The target is shikimate kinase from Candidatus Nomurabacteria.

Target sequence: MRKIYYVTGVSGTGKTTVTKELNKRGIFAIDQDSKEYGLCSWKHNKTMRNAKFEYGIGKEFLEANDWYCDIEKLKKILNENEKISFVCGVSANQDEYLNLFDKVFLLQCPLETLVKRIDEREDHQFGKHQSEKEHILNWYKDFPQNLIDKGAIVINNINPINIVVDKILKNIS

Starting nanobody, numbered sequentially along the chain: QVQLQESGGGLVQAGGSLRLSCAVSGILVSRITVYWYRQAPGKQRELVAIIRSNGKTNYADSAKGRFTISRDNTKNTVYLQMDNLKPEDTAVYYCNATRGYYSYWGQGTQVTVSS

Predicted structure:
């Protein structure tokens, strides 16, 4: 029977790793950010005009521009699969299409893990790193609760990937 | 910068009506989903109504048939029309919008329904 599932989470919580494991098991899973499908693009958040990611102004760019999903293209891809499908990602407009999915999963990992990944970034500028870290911490605080309020199922990504994916699949039986 | 501002709350007798407004700046209401929540003293915040960018609406069971969410794109404002109000509708009402990782809340407007 055709069923579709969404896997989302704050940056660094393992969405790409989950996608790869699902595919390895022969389950159709889309990385929403992948160029292969062309599902999302940057758009200015006030005008909806196309935007290009600009090197060196990442914070200002992210405040003015959103990563938007083409809902009609998403529907077309999902309608072409007669089995279980996963879409893994996040987009600015996901509230407009999350109701298409049979279940929404929220990946979480410990804050310490996210902080470690932030500290290991190639961005060496103290002020930019500190400012960017503050945004990520705010996202970590607020985004999970917003998804839980909308009925998302929490999956803690603190185990080997095969166990994490087993937990996801247990929730779709 | 996205900002939400609620207004229209107040004191009303049971059976009465109020219209709440959520003025939005920094983003077009026609491009986002807007939620109304409420929180009574000592209780958890609960969803009341939803209006999506395509205009489709959803309501909590407690609001169905009595409340209507709508929007005016030219004023960039979302409304909650509340009819046949009951004392149990007494709460602070909040509007909310999300944009990817970002969540925006107003400061709330008090609705008090007396018997």
């Amino acid at each position: 029977m055709r069923k579709i599932y969404y896997v989302t989470g704050v940056s660094g919580t393992g969405k790409t790793t989950v996608t790869k494991e699902l595919n390895k098991r022969g389950i159709f899973a889309i990385d929403q950010d992948s160029k292969e499908y062309g599902l999302c693009s940057w758009k200015h958040n006030k005008t909806m005009r196309n935007a290009k990611f600009e090197y060196g102004i990442g914070k200002e760019f992210l405040e003015a521009n959103d990563w938007y999903c083409d809902i009609e293209k998403l529907k077309k891809i999902l309608n072409e699969n007669e089995k279980i499908s996963f879409v893994c990602g996040v987009s600015a407009n996901q509230d407009e299409y999350l109701n298409l999915f049979d279940k929404v999963f929220l990946l979480q990992c410990p804050l310490e893990t996210l902080v470690k990944r932030i500290d290991e970034r190639e961005d060496h500028q103290f002020g930019k790193h500190q400012s960017e870290k503050e945004h990520i911490l705010n996202w970590y605080k607020d985004f999970p609760q917003n998804l839980i309020d909308k009925g998302a199922i929490v999956i803690n990504n603190i185990n080997p990937i095969n166990i994490v994916v087993d937990k996801i699949l247990k929730n779709i039986s | 910068q996205v900002q939400l501002q609620e207004s229209g709350g107040g004191l009303v007798q049971a059976g009465g009506s109020l219209r709440l407004s959520c003025a939005v700046s920094g983003i077009l209401v026609s491009r986002i989903t807007v939620y109304w929540y409420r929180q009574a003293p000592g209780k958890q915040r609960e969803l009341v109504a939803i209006i999506r960018s395509n205009g489709k609406t959803n309501y909590a069971d407690s609001a169905k048939g009595r409340f209507t969410i709508s929007r005016d794109n030219t004023k960039n404002t979302v409304y909650l029309q509340m009819d046949n109000l009951k004392p149990e509708d007494t709460a602070v009402y909040y509007c909310n919008a999300t944009r990817g990782y970002y969540s925006y809340w107003g400061q709330g407007t008090q609705v008090t329904v007396s018997s």

All structures and outcomes here are computational predictions, presumably reasonable guesses but not measured results.

What does Tyr35Phe + Arg99Met do to the nanobody? It ranks lower, and the model cannot place it reliably. In CDR1, Phe lacks the hydroxyl for Tyr35's hydrogen bond to target Asp95. In CDR3, neutral Met cannot replace Arg99's salt bridge to target Asp66. Either loss could matter.

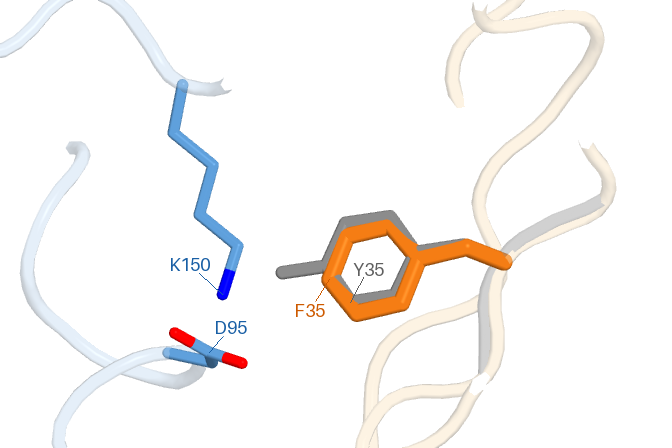
Tyr35Phe overlaid on the earlier pose near target Asp95 and Lys150, with the old side chain gray, the new one orange and target residues blue. These views use one predicted model apiece and draw its polar contacts as dashes; the description keeps to bonds found in a majority of the models.

How does Lys56Arg + Asn58Glu + Tyr101Leu fare? It outperforms the start in silico and becomes the parent sequence. Leu101 gives up Tyr's hydrogen bonds to the backbone of target Gly9 and Ser11 but still nestles against Val10, Val90, Trp139 and Phe143, a hydrophobic patch that plausibly suits it. In CDR2, Arg56 gains contact with target Asn99, while Glu58 makes no lasting contact. The credit cannot be divided.

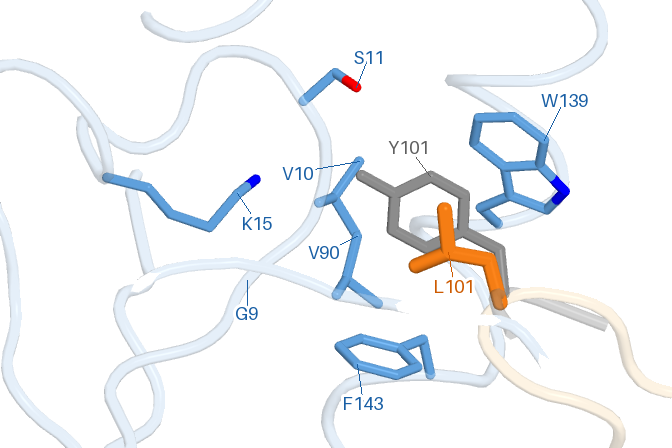
Tyr101Leu with target Gly9, Val10, Ser11, Val90, Trp139 and Phe143.

What follows from Tyr35Gly + Asn54Thr + Ser103Asp? A much weaker binder is expected, with no dependable placement. Gly removes the side chain that lay against target Asn146 and hydrogen-bonded to Lys150. Ser103 was hydrogen-bonded to target Asp142, which an Asp would probably repel. Binder Asn54 had only grazed the target.

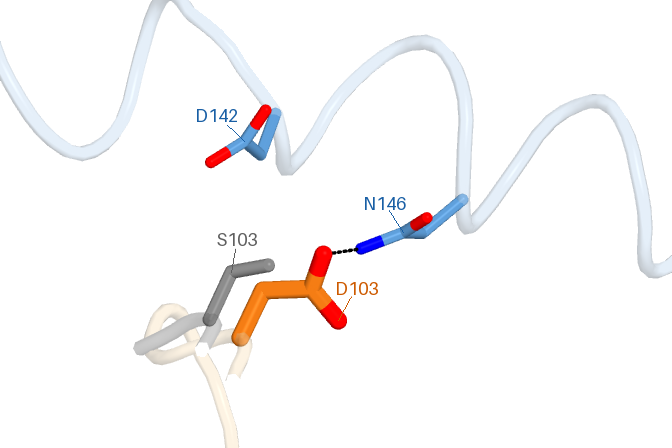
Ser103Asp beside target Asp142 and Asn146.

Where does Thr98Tyr + Arg99Phe rank? Far below the parent sequence, and its position on the target is uncertain. Phe cannot form the salt bridge to target Asp66, and Tyr may be too bulky where the small Thr98 rested against target Asn146.

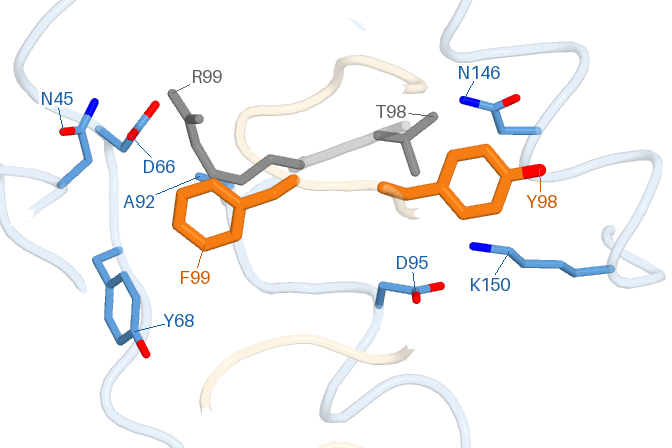
Thr98Tyr + Arg99Phe with target Asp66, Ala92, Asp95 and Asn146.

How does Glu58Ser + Asn96Ser + Gly100Asn compare? It is computed to be strongly unfavorable and yields no trustworthy complex. Binder Glu58 and Asn96 had little or no contact, but Gly100 made a backbone-to-backbone hydrogen bond with target Ala92. A side chain may disturb that close approach, though this round does not isolate it.

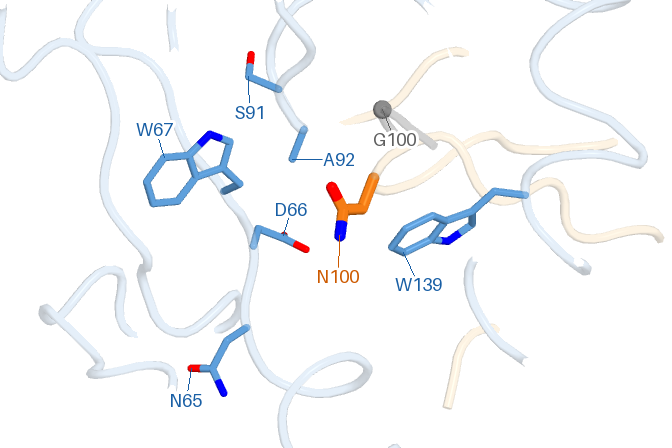
Gly100Asn overlaid on the earlier pose near target Ser91, Ala92 and Trp139.

What happens with Tyr35Trp + Gly100Asn + Leu101Tyr? The variant underperforms badly in silico, again without a reliable placement. Trp enlarges the ring beside target Asn146 and Lys150 and lacks Tyr's hydroxyl, while Asn again replaces the Gly that bonded to target Ala92. The starting nanobody accommodated Tyr101, so the other edits are likelier culprits.

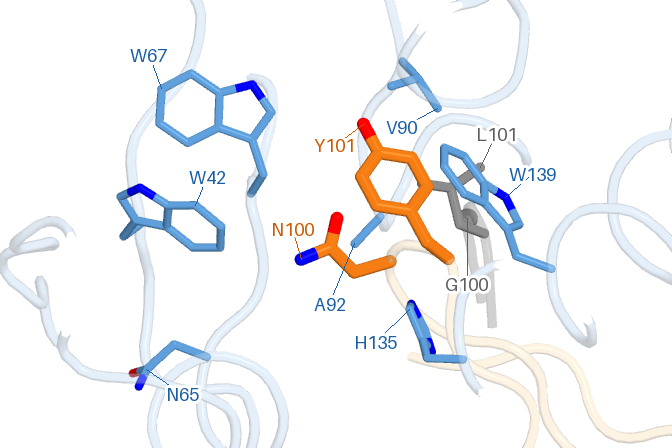
Gly100Asn + Leu101Tyr with target Val90, Ala92, His135 and Trp139.

What is the effect of Gly26Ala + Thr33Val in CDR1? It ranks lower. Binder position 26 only brushes target Lys46 either way. Val33 touches target Asp95 and Glu96 but lacks Thr's hydroxyl for bonding to Asp95, probably a poor trade beside acidic residues. Framework Tyr37 also loses its hydrogen bonds to target Asn146 and Asp149, although others form elsewhere.

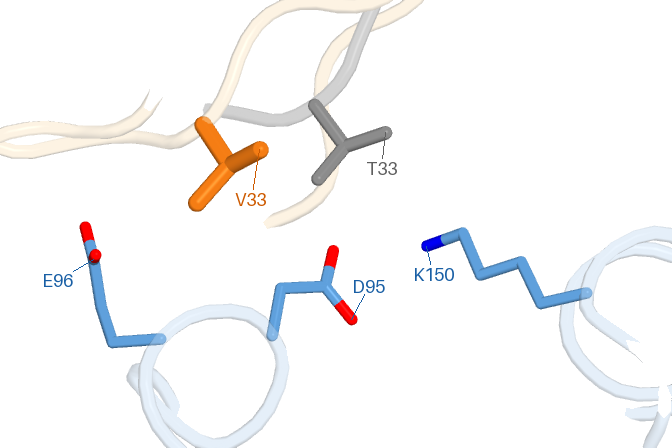
Thr33Val with target Asp95, Glu96 and Lys150.

How does Thr33Ser + Arg52Val turn out? It is expected to be a stronger binder and becomes the parent sequence. Ser33 keeps the hydrogen bond to target Asp95. In CDR2, Arg52 lay against target Lys150, whereas Val52 sits against Asp95 and Glu96, perhaps relieving repulsion between positive charges. Binder Tyr35 and Arg56 also gain hydrogen bonds to target Asp95, the latter to its backbone.

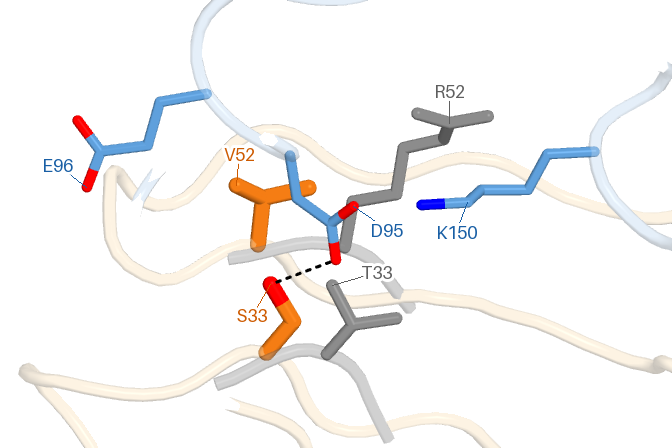
Thr33Ser + Arg52Val with target Asp95, Glu96 and Lys150.

What comes of Arg31Tyr + Arg99Gln + Ser103Thr? The design ranks far lower. Tyr31 settles against target Lys46, which Arg only skimmed, but neutral Gln99 loses the salt bridge to target Asp66, and Thr103 has only glancing contact with target Asp142. The missing charge pair is a plausible cause.

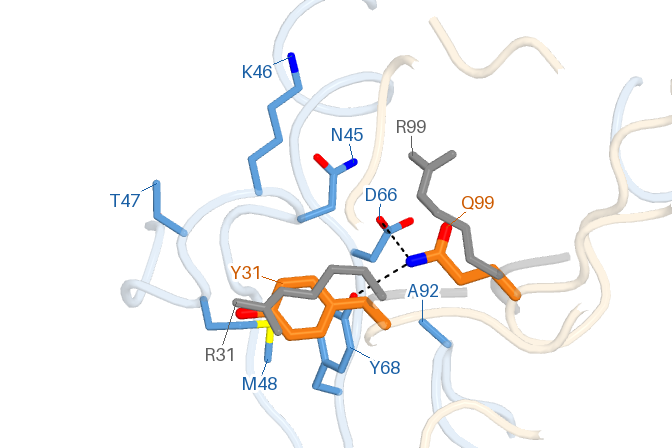
Arg31Tyr + Arg99Gln with target Asn45, Lys46, Met48 and Asp66.

How does the model judge Asn96Asp + Arg99Lys + Leu101Val in CDR3? It computes the set to be unfavorable. Asp96 still hydrogen-bonds to target Asn146, Lys99 keeps the salt bridge to target Asp66, and Val101 touches the same hydrophobic residues as Leu. The contacts leave the drop unexplained, though the shorter Val may fill the patch less well.

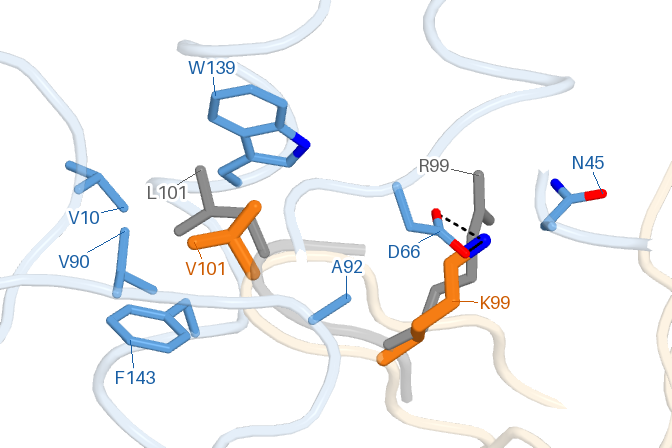
Arg99Lys + Leu101Val with target Val10, Asp66, Val90, Trp139 and Phe143.

What does Ser33Pro + Ser53Arg bring? A much weaker binder is predicted. In CDR2, Arg53 replaces Ser's hydrogen bond to target Glu96 with a salt bridge and reaches Met48. Pro33, however, loses the hydrogen bond to target Asp95 and may strain CDR1. A new salt bridge does not guarantee a higher rank.

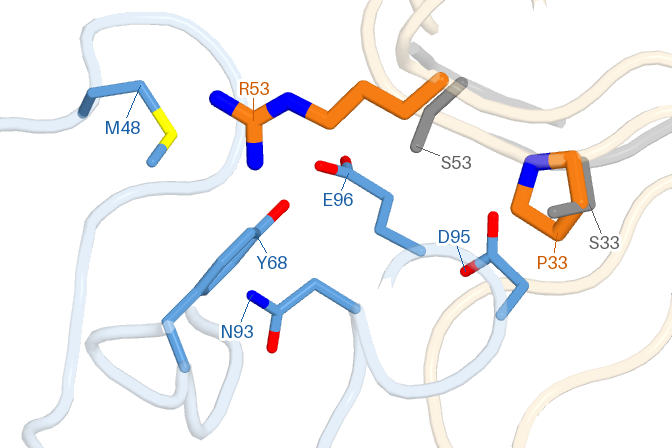
Ser33Pro + Ser53Arg with target Met48, Asp95 and Glu96.

Where does Thr57Ile + Thr98Val + Arg99Lys land? It ranks higher and is carried forward as the parent sequence. Lys99 keeps the salt bridge to target Asp66 and adds contact with Ala92. Val98, like Thr, only grazes target Asp95 and Asn146, and binder position 57 stays out of steady contact. Arg99Lys also appeared in a lower-ranked round, so the other edits evidently matter, though the contacts do not show how.

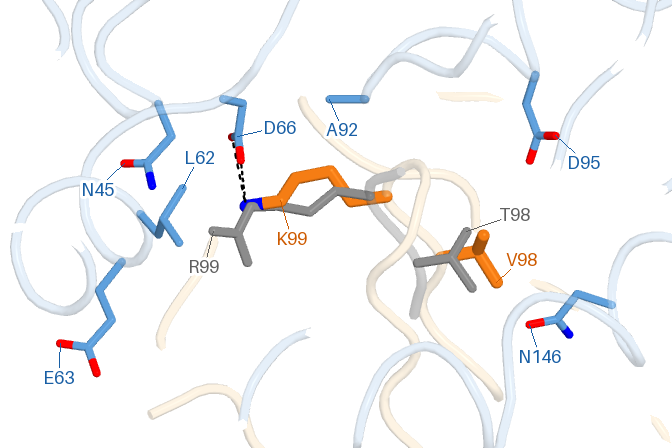
Thr98Val + Arg99Lys with target Asp66, Ala92, Asp95 and Asn146.

How does Asn54Glu + Glu58Ser + Leu101Phe perform? It underperforms by a wide margin in silico. Phe101 leaves target Val10 and Phe143 and shifts toward Trp67, Ser91 and Ala92, suggesting that the ring fits differently from Leu. Glu54 puts a negative charge against target Glu96, and Ser58 loses a faint contact with target Lys150.

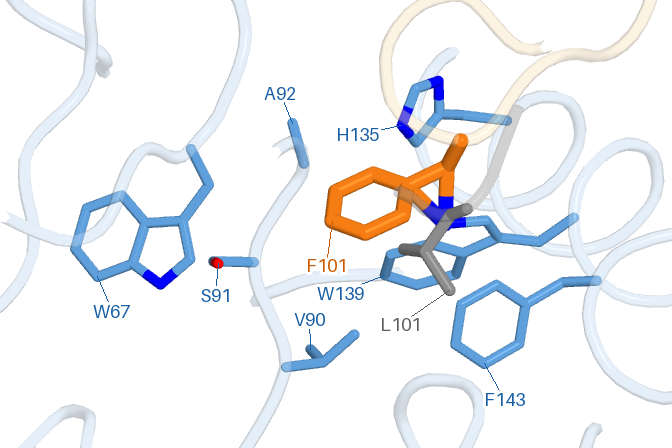
Leu101Phe with target Trp67, Val90, Ala92, Trp139 and Phe143.

What results from Ser33Lys + Ser53His + Lys99Trp? It is computed to be highly unfavorable, and no convincing complex emerges. The serines that hydrogen-bonded to target Asp95 and Glu96 give way to larger residues that may not fit, and Trp removes the charge that paired with target Asp66.

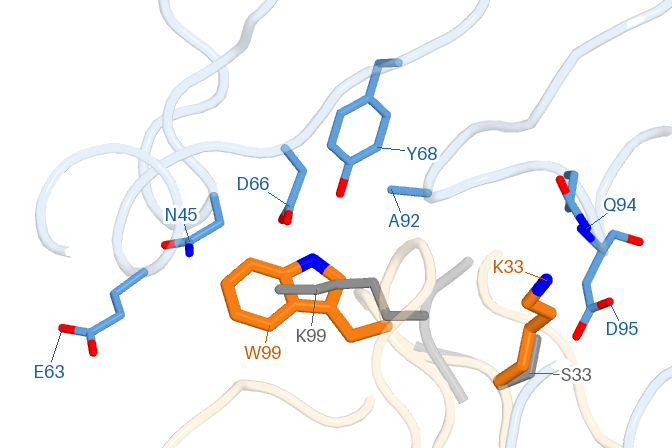
Ser33Lys + Lys99Trp overlaid on the earlier pose near target Asp66, Ala92 and Asp95.

What about Arg56Lys + Lys99Arg + Leu101Phe? This variant ranks far lower. Lys56 loses the hydrogen bond to the backbone of target Asp95, while Arg99 retains the salt bridge to target Asp66. Phe101 again leaves target Val10, and binder Gly100 loses its backbone bond to target Ala92, so the ring may be displacing CDR3.

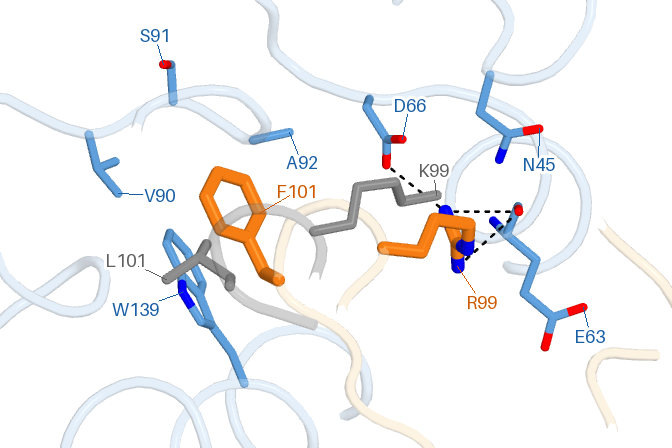
Lys99Arg + Leu101Phe with target Asp66, Val90, Ala92 and Trp139.

The best design ranks far above the start and has a confidently predicted interface. It carries Thr33Ser + Arg52Val + Lys56Arg + Thr57Ile + Asn58Glu + Thr98Val + Arg99Lys + Tyr101Leu.

Final sequence: QVQLQESGGGLVQAGGSLRLSCAVSGILVSRISVYWYRQAPGKQRELVAIIVSNGRIEYADSAKGRFTISRDNTKNTVYLQMDNLKPEDTAVYYCNAVKGLYSYWGQGTQVTVSS

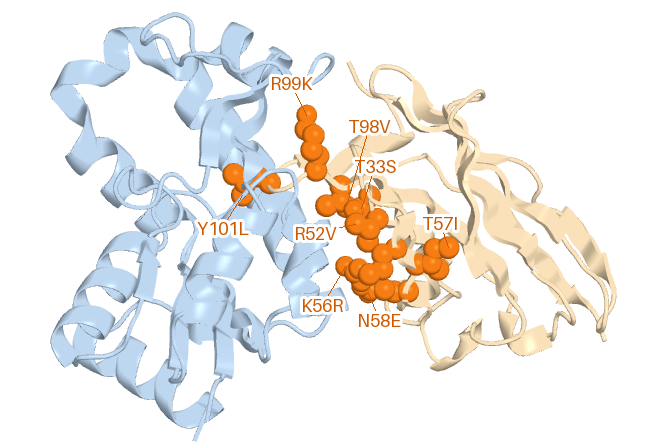
The whole final complex, with the target pale blue, the binder pale orange and side chains that differ from the start as orange spheres.

For this target, the predictions favor a CDR3 with a positive residue at 99 for target Asp66, Gly100 against the backbone of target Ala92, and Leu101 in the patch formed by target Val10, Val90, Trp139 and Phe143. Around the target's helical Asp95 and Glu96, they favor small hydroxyl side chains at binder positions 33 and 53, Tyr35, a compact Val52 and Arg56. Framework Tyr37 and Arg45 engage target Asp149, while binder Asn96 and Ser103 hydrogen-bond to target Asn146.

Since edits came in groups, the warnings are inferences. The predictions disfavor neutralizing binder position 99, replacing Gly100 or Tyr35, losing the hydroxyl at 33, putting Phe at 101, and placing acidic side chains beside target Glu96 or Asp142.